Side-chain chemistry at a minibinder interface with an effector-binding domain

The site on this target, an effector-binding domain-containing protein from Actinomycetes, posed a mixed chemical problem. Its strands presented aromatic and aliphatic side chains, while the surrounding helices and loops carried many charges and exposed backbone groups. A binder had to cover the nonpolar surface while compensating the polar groups for any water it displaced.

Target sequence: MTDGALRLEPLPALRLAQLSGEVDETHEIPAMVDDLLGALNTRLTAAGVPLDGRVVRTYYGRPDGSKIDVAVGTLLDPGAQPVAGLELAELPGEDRAAVVAYQGPVEDVEGAWNALDVALAERGLEARGPYRQVHLEDEEGRRVVELQCPVREAGSACP

Starting design, a 65-residue minibinder with two helices: MTFDEFLAERERTYARLAERKAEYRARIAAAPSPEAKRELGEQLFRELMRSFMALEFEELVARRQ

Structure prediction before any mutation:
């Protein structure tokens, strides 16, 4: 369940050192994320980069409907050098996105995503573009997961 | 819902999503413009992710019953 109210706000661009993979079906996503996270942590450790828990997961459906791209990475500060063995990725900013802060058990985060989807429908909005799951700390140092997805008015374009 | 009932419903949902994916991909291939193809791809992705998130949540609930 989400802990915070849904906010509508722009998203900043992010720089990431990441690994990516692809799945055919959504039920493959949990195993892919586990594999990518494990490999990410191994490579960060090998590069001498402290594991600070600022992880970003992204999910994006290819326009032709063939695959879902899955990525797991760590945030890079502006100007930080790329990390050996990891891809440099730049996620574009978004003009309008739904954002929910989640502080419940991390293993239950899909429930928070489900609640976000319900909240969008109630507001006549629908998700578009990549989903971002951003692991952060609040000002008290507590772990927070921000669930982020760009949005538009429901039914605004349809073939 | 019992966990066994959840597993049966999950399998039906996976089968339905596979059919929906095939339908969308045929529509994408037939769409008249790159914009129409992208719109259909976004619709498919939303449907897939919505179902995934709902199933993962339902699994949590079923396991804790």
């Amino acid at each position: 369940m989400t802990d915070g109210a849904l906010r509508l706000e722009p998203l900043p661009a992010l720089r990431l050192a990441q690994l990516s993979g692809e799945v055919d079906e959504t039920h493959e996503i949990p195993a892919m994320v586990d594999d990518l996270l494990g490999a990410l942590n191994t490579r960060l450790t090998a590069a001498g980069v402290p594991l600070d828990g600022r992880v970003v997961r992204t999910y994006y459906g290819r326009p032709d409907g063939s695959k879902i791209d899955v990525a797991v990475g760590t945030l890079l500060d502006p100007g930080a050098q790329p990390v050996a063995g990891l891809e440099l990725a730049e996620l574009p900013g978004e003009d309008r996105a739904a954002v929910v802060a989640y502080q419940g058990p991390v293993e239950d985060v899909e429930g928070a995503w489900n609640a976000l989807d319900v909240a969008l429908a109630e507001r006549g909005l629908e998700a578009r573009g990549p989903y971002r799951q951003v692991h952060l700390e609040d000002e008290e140092g507590r772990r927070v997961v921000e669930l982020q997805c760009p949005v538009r008015e429901a039914g605004s374009a349809c073939p | 819902m019992t966990f066994d009932e959840f597993l049966a419903e999950r399998e039906r949902t996976y089968a339905r999503l596979a059919e929906r994916k095939a339908e969308y991909r045929a529509r994408i291939a037939a769409a008249p413009s790159p914009e129409a193809k992208r719109e259909l791809g976004e619709q498919l992705f939303r449907e897939l992710m919505r179902s995934f998130m709902a199933l993962e949540f339902e699994e949590l609930v079923a396991r804790r019953q």

All structures and effects described here came from computation, and none was measured by experiment. Each candidate was built on the current lead, initially the starting design, and compared with it. Edits always refer to the binder.

1. The first candidate combined R25N, E42W and Q43Y. Arg25, in helix 1, had hydrogen-bonded to the backbone of target Asp64; in helix 2, Glu42 had formed salt bridges with target Arg128 and Arg152, and Gln43 had grazed target Pro159. Probably, the edits left the binder binding the target less tightly. Both aromatics found packing and hydrogen bonds around target Glu126 to Gly129, but these apparently did not repay the lost salt bridges and the short reach of Asn25.

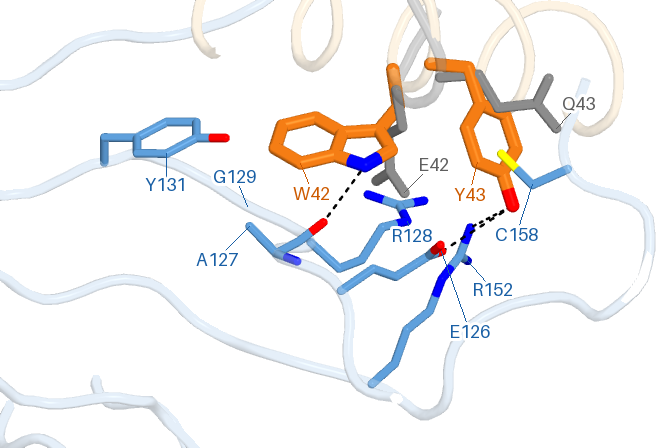
E42W and Q43Y, with old side chains in gray, new ones in orange, and target residues including Glu126, Arg128 and Arg152 in blue. The close-ups each come from a single predicted structure, whose polar contacts are dashed; a bond that most other predictions lack is treated as absent in the text.

2. A36G and E56R changed two positions in helix 2: Ala36 had no lasting contact, and Glu56 had rested against target Glu110. The variant was predicted to bind about as strongly and was not kept. Arg56 touched target Pro30 and Glu110 without forming a salt bridge, which may explain why reversing the charge brought no gain.

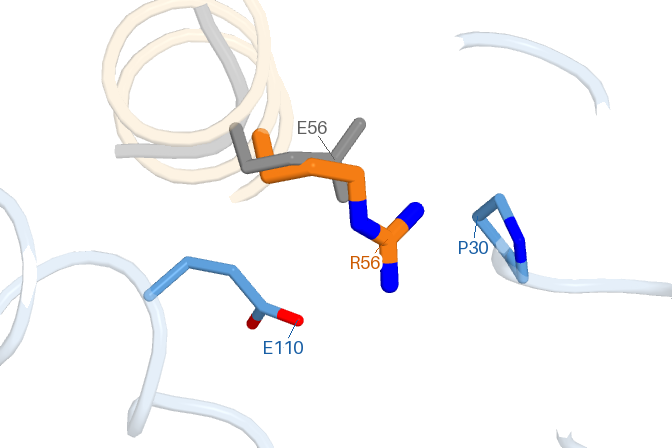
E56R beside target Pro30 and Glu110.

3. K21N, A36L and M49L came next. Lys21, in helix 1, had paired with target Glu25 and hydrogen-bonded to the backbones of Asp24 and Ser66, while Met49, in helix 2, had lain against target Ile29, Tyr59 and Tyr131. Introducing the edits gave a large decline in predicted binding. The complex could not be modelled reliably, so no contacts were available to explain it.

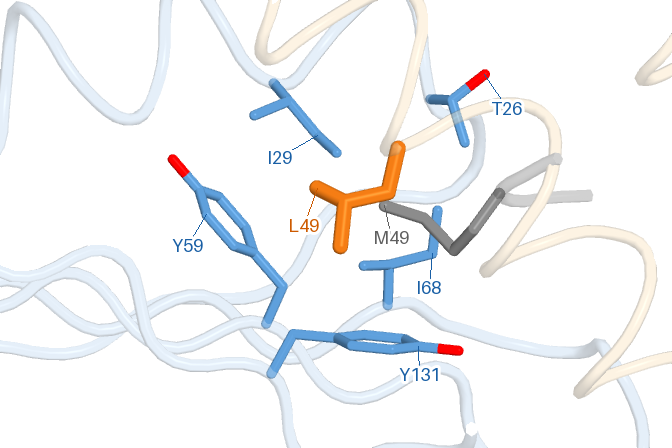
M49L with target Ile29, Tyr59 and Tyr131.

4. I28F, A36Q and F45W were tried together. Ile28, in helix 1, had touched target Asp64, and Phe45, in helix 2, had sat among target Tyr59, Tyr60, Gly61, Ile68 and Tyr131. The edits were predicted to leave the binder holding far less tightly. Trp45 kept those neighbours and bonded to the backbone of target Gly129, and Phe28 added target Pro63, but binder Lys21 lost target Ser66. The extra bulk may have disturbed the fit.

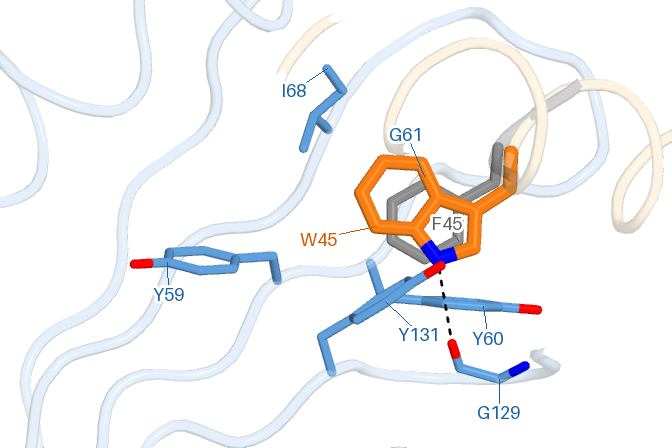
F45W among target Tyr59, Gly61, Gly129 and Tyr131.

5. E9K in helix 1, with E58M and A62L late in helix 2, replaced residues that had made no lasting contact. The variant was predicted to bind more strongly and became the current lead, carrying all three edits forward. In a shifted pose, Lys9 formed a salt bridge with target Glu110, Met58 covered target Val106, Val109 and Glu110, and Leu62 also met Val106. Exchanging two carboxylates for a cation and nonpolar surface plausibly suited this acidic, valine-bearing target helix, although no edit was isolated.

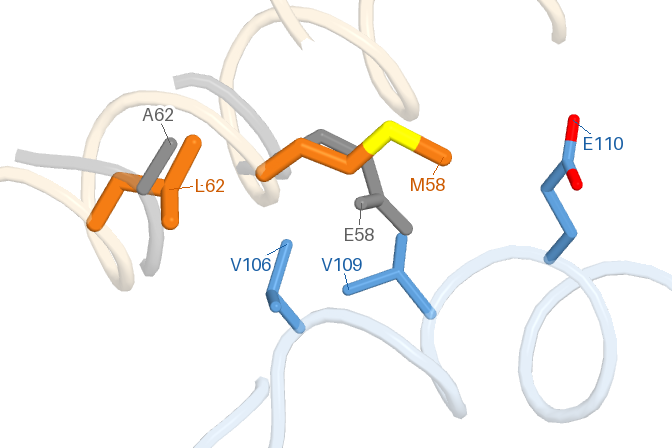
E58M and A62L near target Val106, Val109 and Glu110, with the old binder laid onto the new pose.

6. K21N was paired with E56A. Lys21 had held target Asp24, Glu25 and Ser66, and Glu56, in the new pose, had formed a salt bridge with target Arg57. What followed was a large decline in predicted binding. Asn21 managed only a hydrogen bond to target Glu25, and Ala56 made no steady contact, suggesting that length and charge mattered at one or both positions.

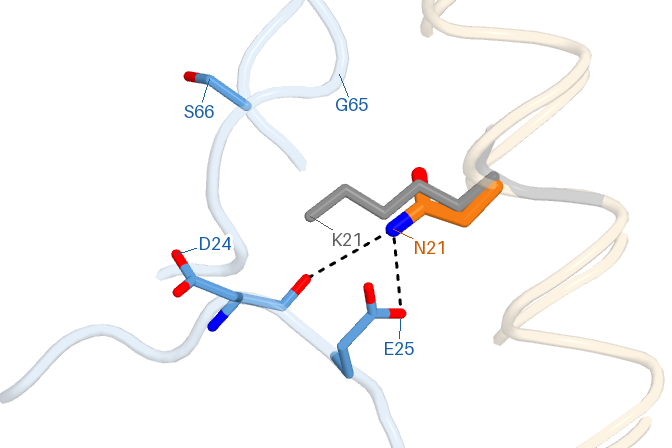
K21N beside target Asp24, Glu25 and Ser66.

7. This candidate carried R25L, F45Y and R50H. Arg25 had paired with target Asp64, Phe45 had occupied the pocket by target Tyr59 and Tyr131, and Arg50, in helix 2, had lain on target Trp113 while pairing with Asp117. As modelled, the edits left the binder binding far less tightly. Tyr45 bonded to the target backbone but lost Ile68, Leu25 touched only target Gly65, and His50 reached target Asp117 with just a hydrogen bond. Losing the salt bridges probably contributed.

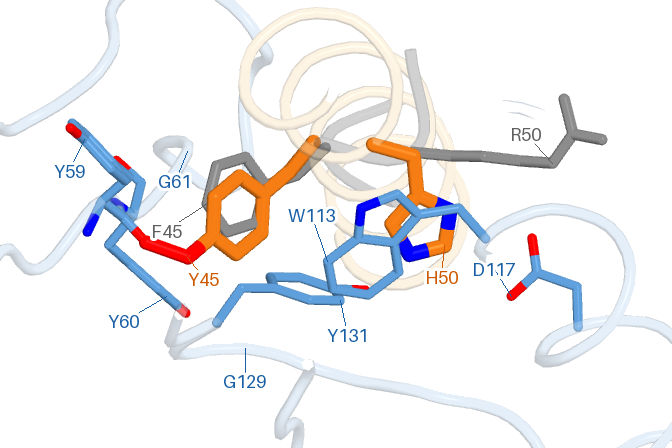
F45Y and R50H with target Tyr59, Tyr60, Trp113 and Asp117.

8. L44M and F45I altered neighbours in helix 2, where Leu44 had touched target Gly65 and Phe45 had filled its pocket. The variant was expected to bind far less strongly. Met44 preserved its contact, whereas Ile45 retained only target Gly61. A short, branched side chain apparently could not span the surface that the flat ring had covered.

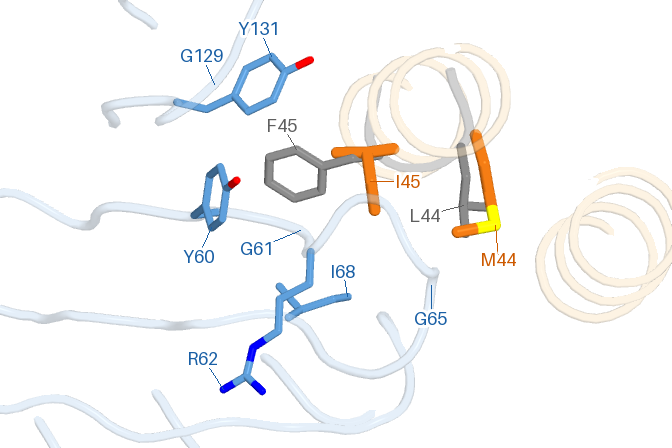
F45I and L44M near target Gly61, Gly65, Ile68 and Tyr131.

9. F45S and R50H replaced the ring in that pocket and the arginine paired with target Asp117. Introducing them produced a steep decline in computed binding. Ser45 touched only target Gly61, bonding to its backbone, and His50 again traded a salt bridge for a hydrogen bond. A small polar residue was probably a poor substitute for buried nonpolar surface.

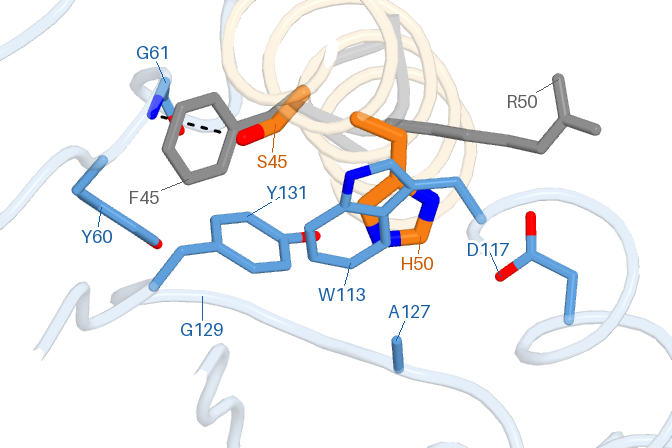
F45S and R50H with target Gly61, Trp113, Asp117 and Tyr131.

10. L17V accompanied F45Y. Leu17, in helix 1, had touched target Thr26, and the partners of Phe45 had included target Ile68. The pair was predicted to leave the binder far less tightly bound. Val17 kept its contact, while Tyr45 bonded to the backbone of target Tyr59 and lost Ile68, and binder Lys21 released target Ser66. Accommodating the hydroxyl may have displaced the ring and its surroundings.

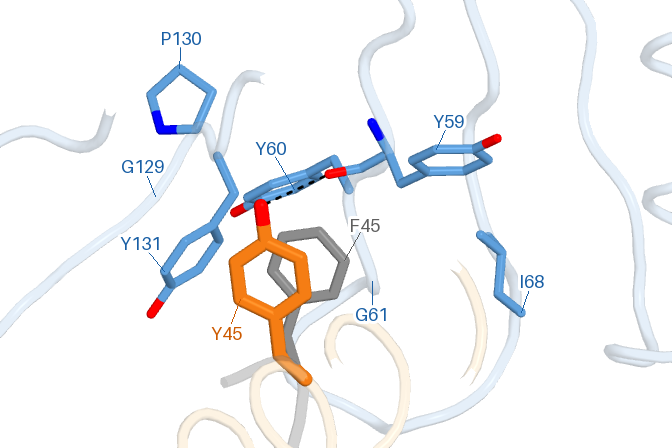
F45Y among target Tyr59, Ile68 and Tyr131.

11. Y14H was combined with F45Y, changing the pocket residue and a helix 1 tyrosine that had rested on target Thr26 and His27. By prediction, the variant bound less strongly. His14 hydrogen-bonded to both neighbours, and Tyr45 to the backbones of target Tyr59 and Tyr60, but Ile68 was lost once more. The added hydrogen bonds seemed not to compensate for the altered packing.

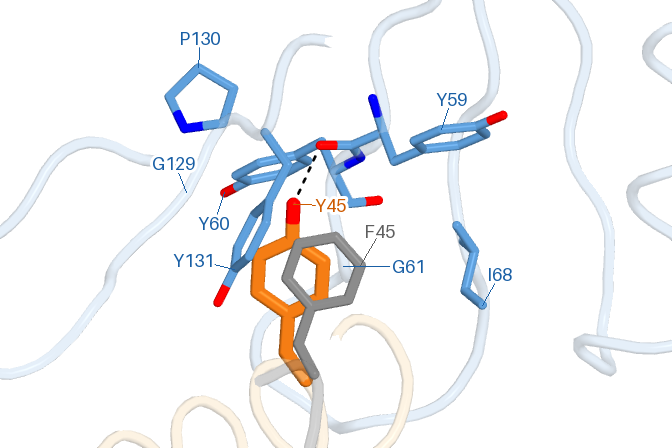
F45Y with target Tyr59, Tyr60, Gly61 and Ile68.

12. M53F and A54M enlarged adjacent residues in helix 2. Met53 had touched target Tyr59, Trp113, Gln133 and Leu147, and Ala54 only target Trp113. The result was an improvement in predicted binding, and both edits passed into the current lead. Phe53 settled against target Tyr59, Tyr131 and Leu147, while Met54 spanned target Glu110 and Trp113. Together they probably filled this aromatic region more completely.

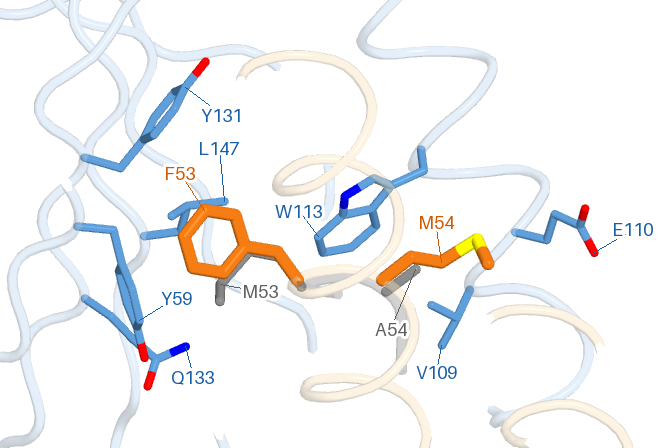
M53F and A54M among target Tyr59, Glu110, Trp113, Tyr131 and Leu147.

13. K21M and F52M replaced the lysine bound to target Asp24, Glu25 and Ser66 and a helix 2 ring lying on target Thr26, Ile29, Pro30 and Tyr59. In the model, they left the binder binding far less tightly. Met21 merely leaned on target Glu25, and Met52 lost target Thr26 and Pro30. Either the missing polar bonds or the reduced packing could have been responsible.

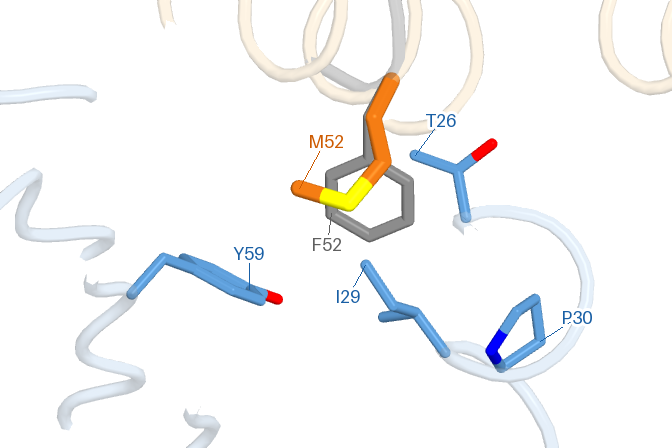
F52M beside target Thr26, Ile29, Pro30 and Tyr59.

14. R25Y and F45L changed the arginine paired with target Asp64 and the phenylalanine in the pocket. The variant was computed to bind less strongly. Tyr25 bonded to the backbone of target Gly65 but offered no salt bridge, and Leu45 kept target Tyr60, Gly61 and Tyr131 while losing Tyr59, Ile68 and Gly129. Leucine appeared to imitate the ring only in part.

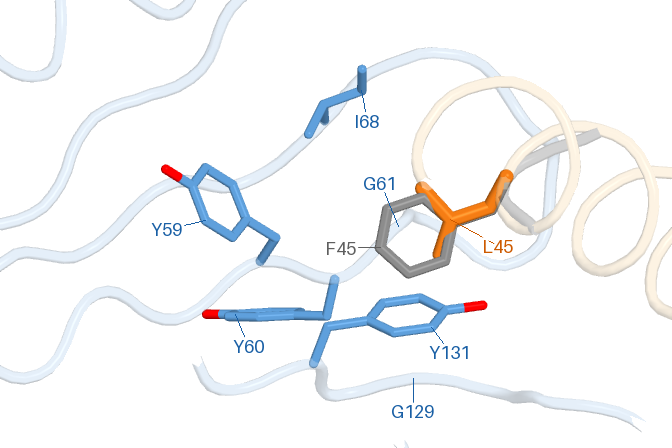
F45L among target Tyr59, Tyr60, Gly61, Ile68 and Tyr131.

15. M1S was tried with E39W. The N-terminal Met1 had contacted target Val106 and Glu107, and Glu39, in helix 2, had paired with target Arg152 close to the like charge of Glu126. The edits brought essentially no shift in predicted binding and were not retained. Ser1 lost contact, Trp39 lay on target Cys158 and Pro159, and binder Glu42 took over the salt bridge to Arg152, so gains and losses may have cancelled.

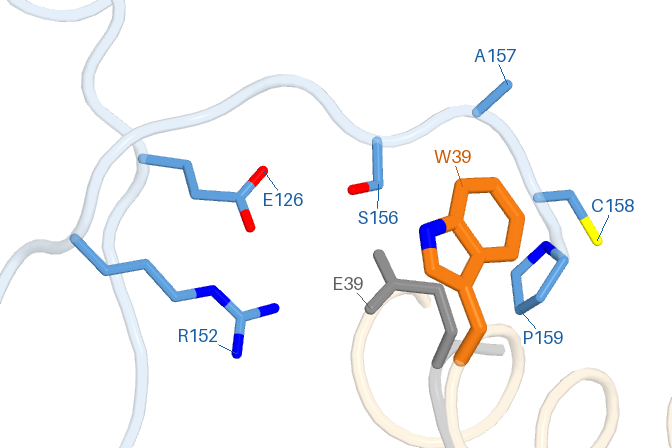
E39W near target Glu126, Arg152, Cys158 and Pro159.

16. L48Q, M49V and F52I altered the middle of helix 2. Leu48 had brushed target Thr26 and Ile68, Met49 had covered target Tyr59, Ile68 and Tyr131, and Phe52 had met target Thr26, Ile29, Pro30 and Tyr59. The edits were predicted to leave the binder holding far less tightly. Gln48 made firmer contact, but Val49 kept only target Tyr131 and Ile52 lost target Pro30. The smaller, β-branched residues probably underfilled the interface, and they generally suit helices less well.

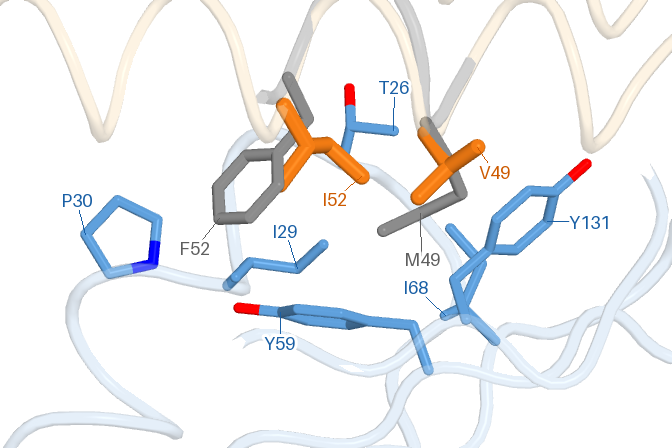
F52I and M49V with target Ile29, Pro30, Tyr59, Ile68 and Tyr131.

The best design overall was candidate 12, which carried E9K, M53F, A54M, E58M and A62L. Its interface was modelled with confidence, and it was predicted to bind far better than the starting design.

Final sequence: MTFDEFLAKRERTYARLAERKAEYRARIAAAPSPEAKRELGEQLFRELMRSFFMLEFMELVLRRQ

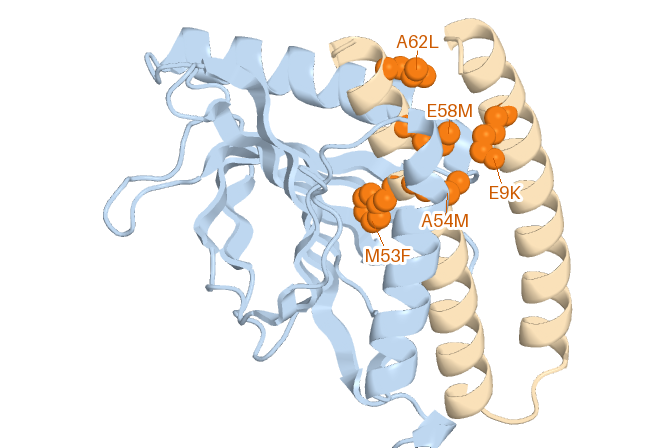
The final complex, with the target in pale blue, the binder in pale orange and the side chains that differ from the start as orange spheres.

The predictions favored a continuous nonpolar face on binder helix 2. Phe45 filled the pocket around target Tyr59, Ile68 and Tyr131, with Met49, Phe52 and Phe53 alongside, while binder Met54, Phe57, Met58 and Leu62 extended the coverage over the target helix from Trp113 to Val106. Around this core they favored long, charged side chains: Lys21 and Arg25 at the target loops bearing Glu25 and Asp64, Arg50 at target Asp117, Lys9 at target Glu110 and Glu56 at target Arg57. Binder positions 1 and 39 appeared more tolerant. The predictions disfavored replacing Phe45 with anything larger, smaller or more polar, shrinking positions 49 and 52, and giving up the charges at 21, 25 and 50, even when new hydrogen bonds formed. Because the edits always came in groups, each of these preferences remained an inference.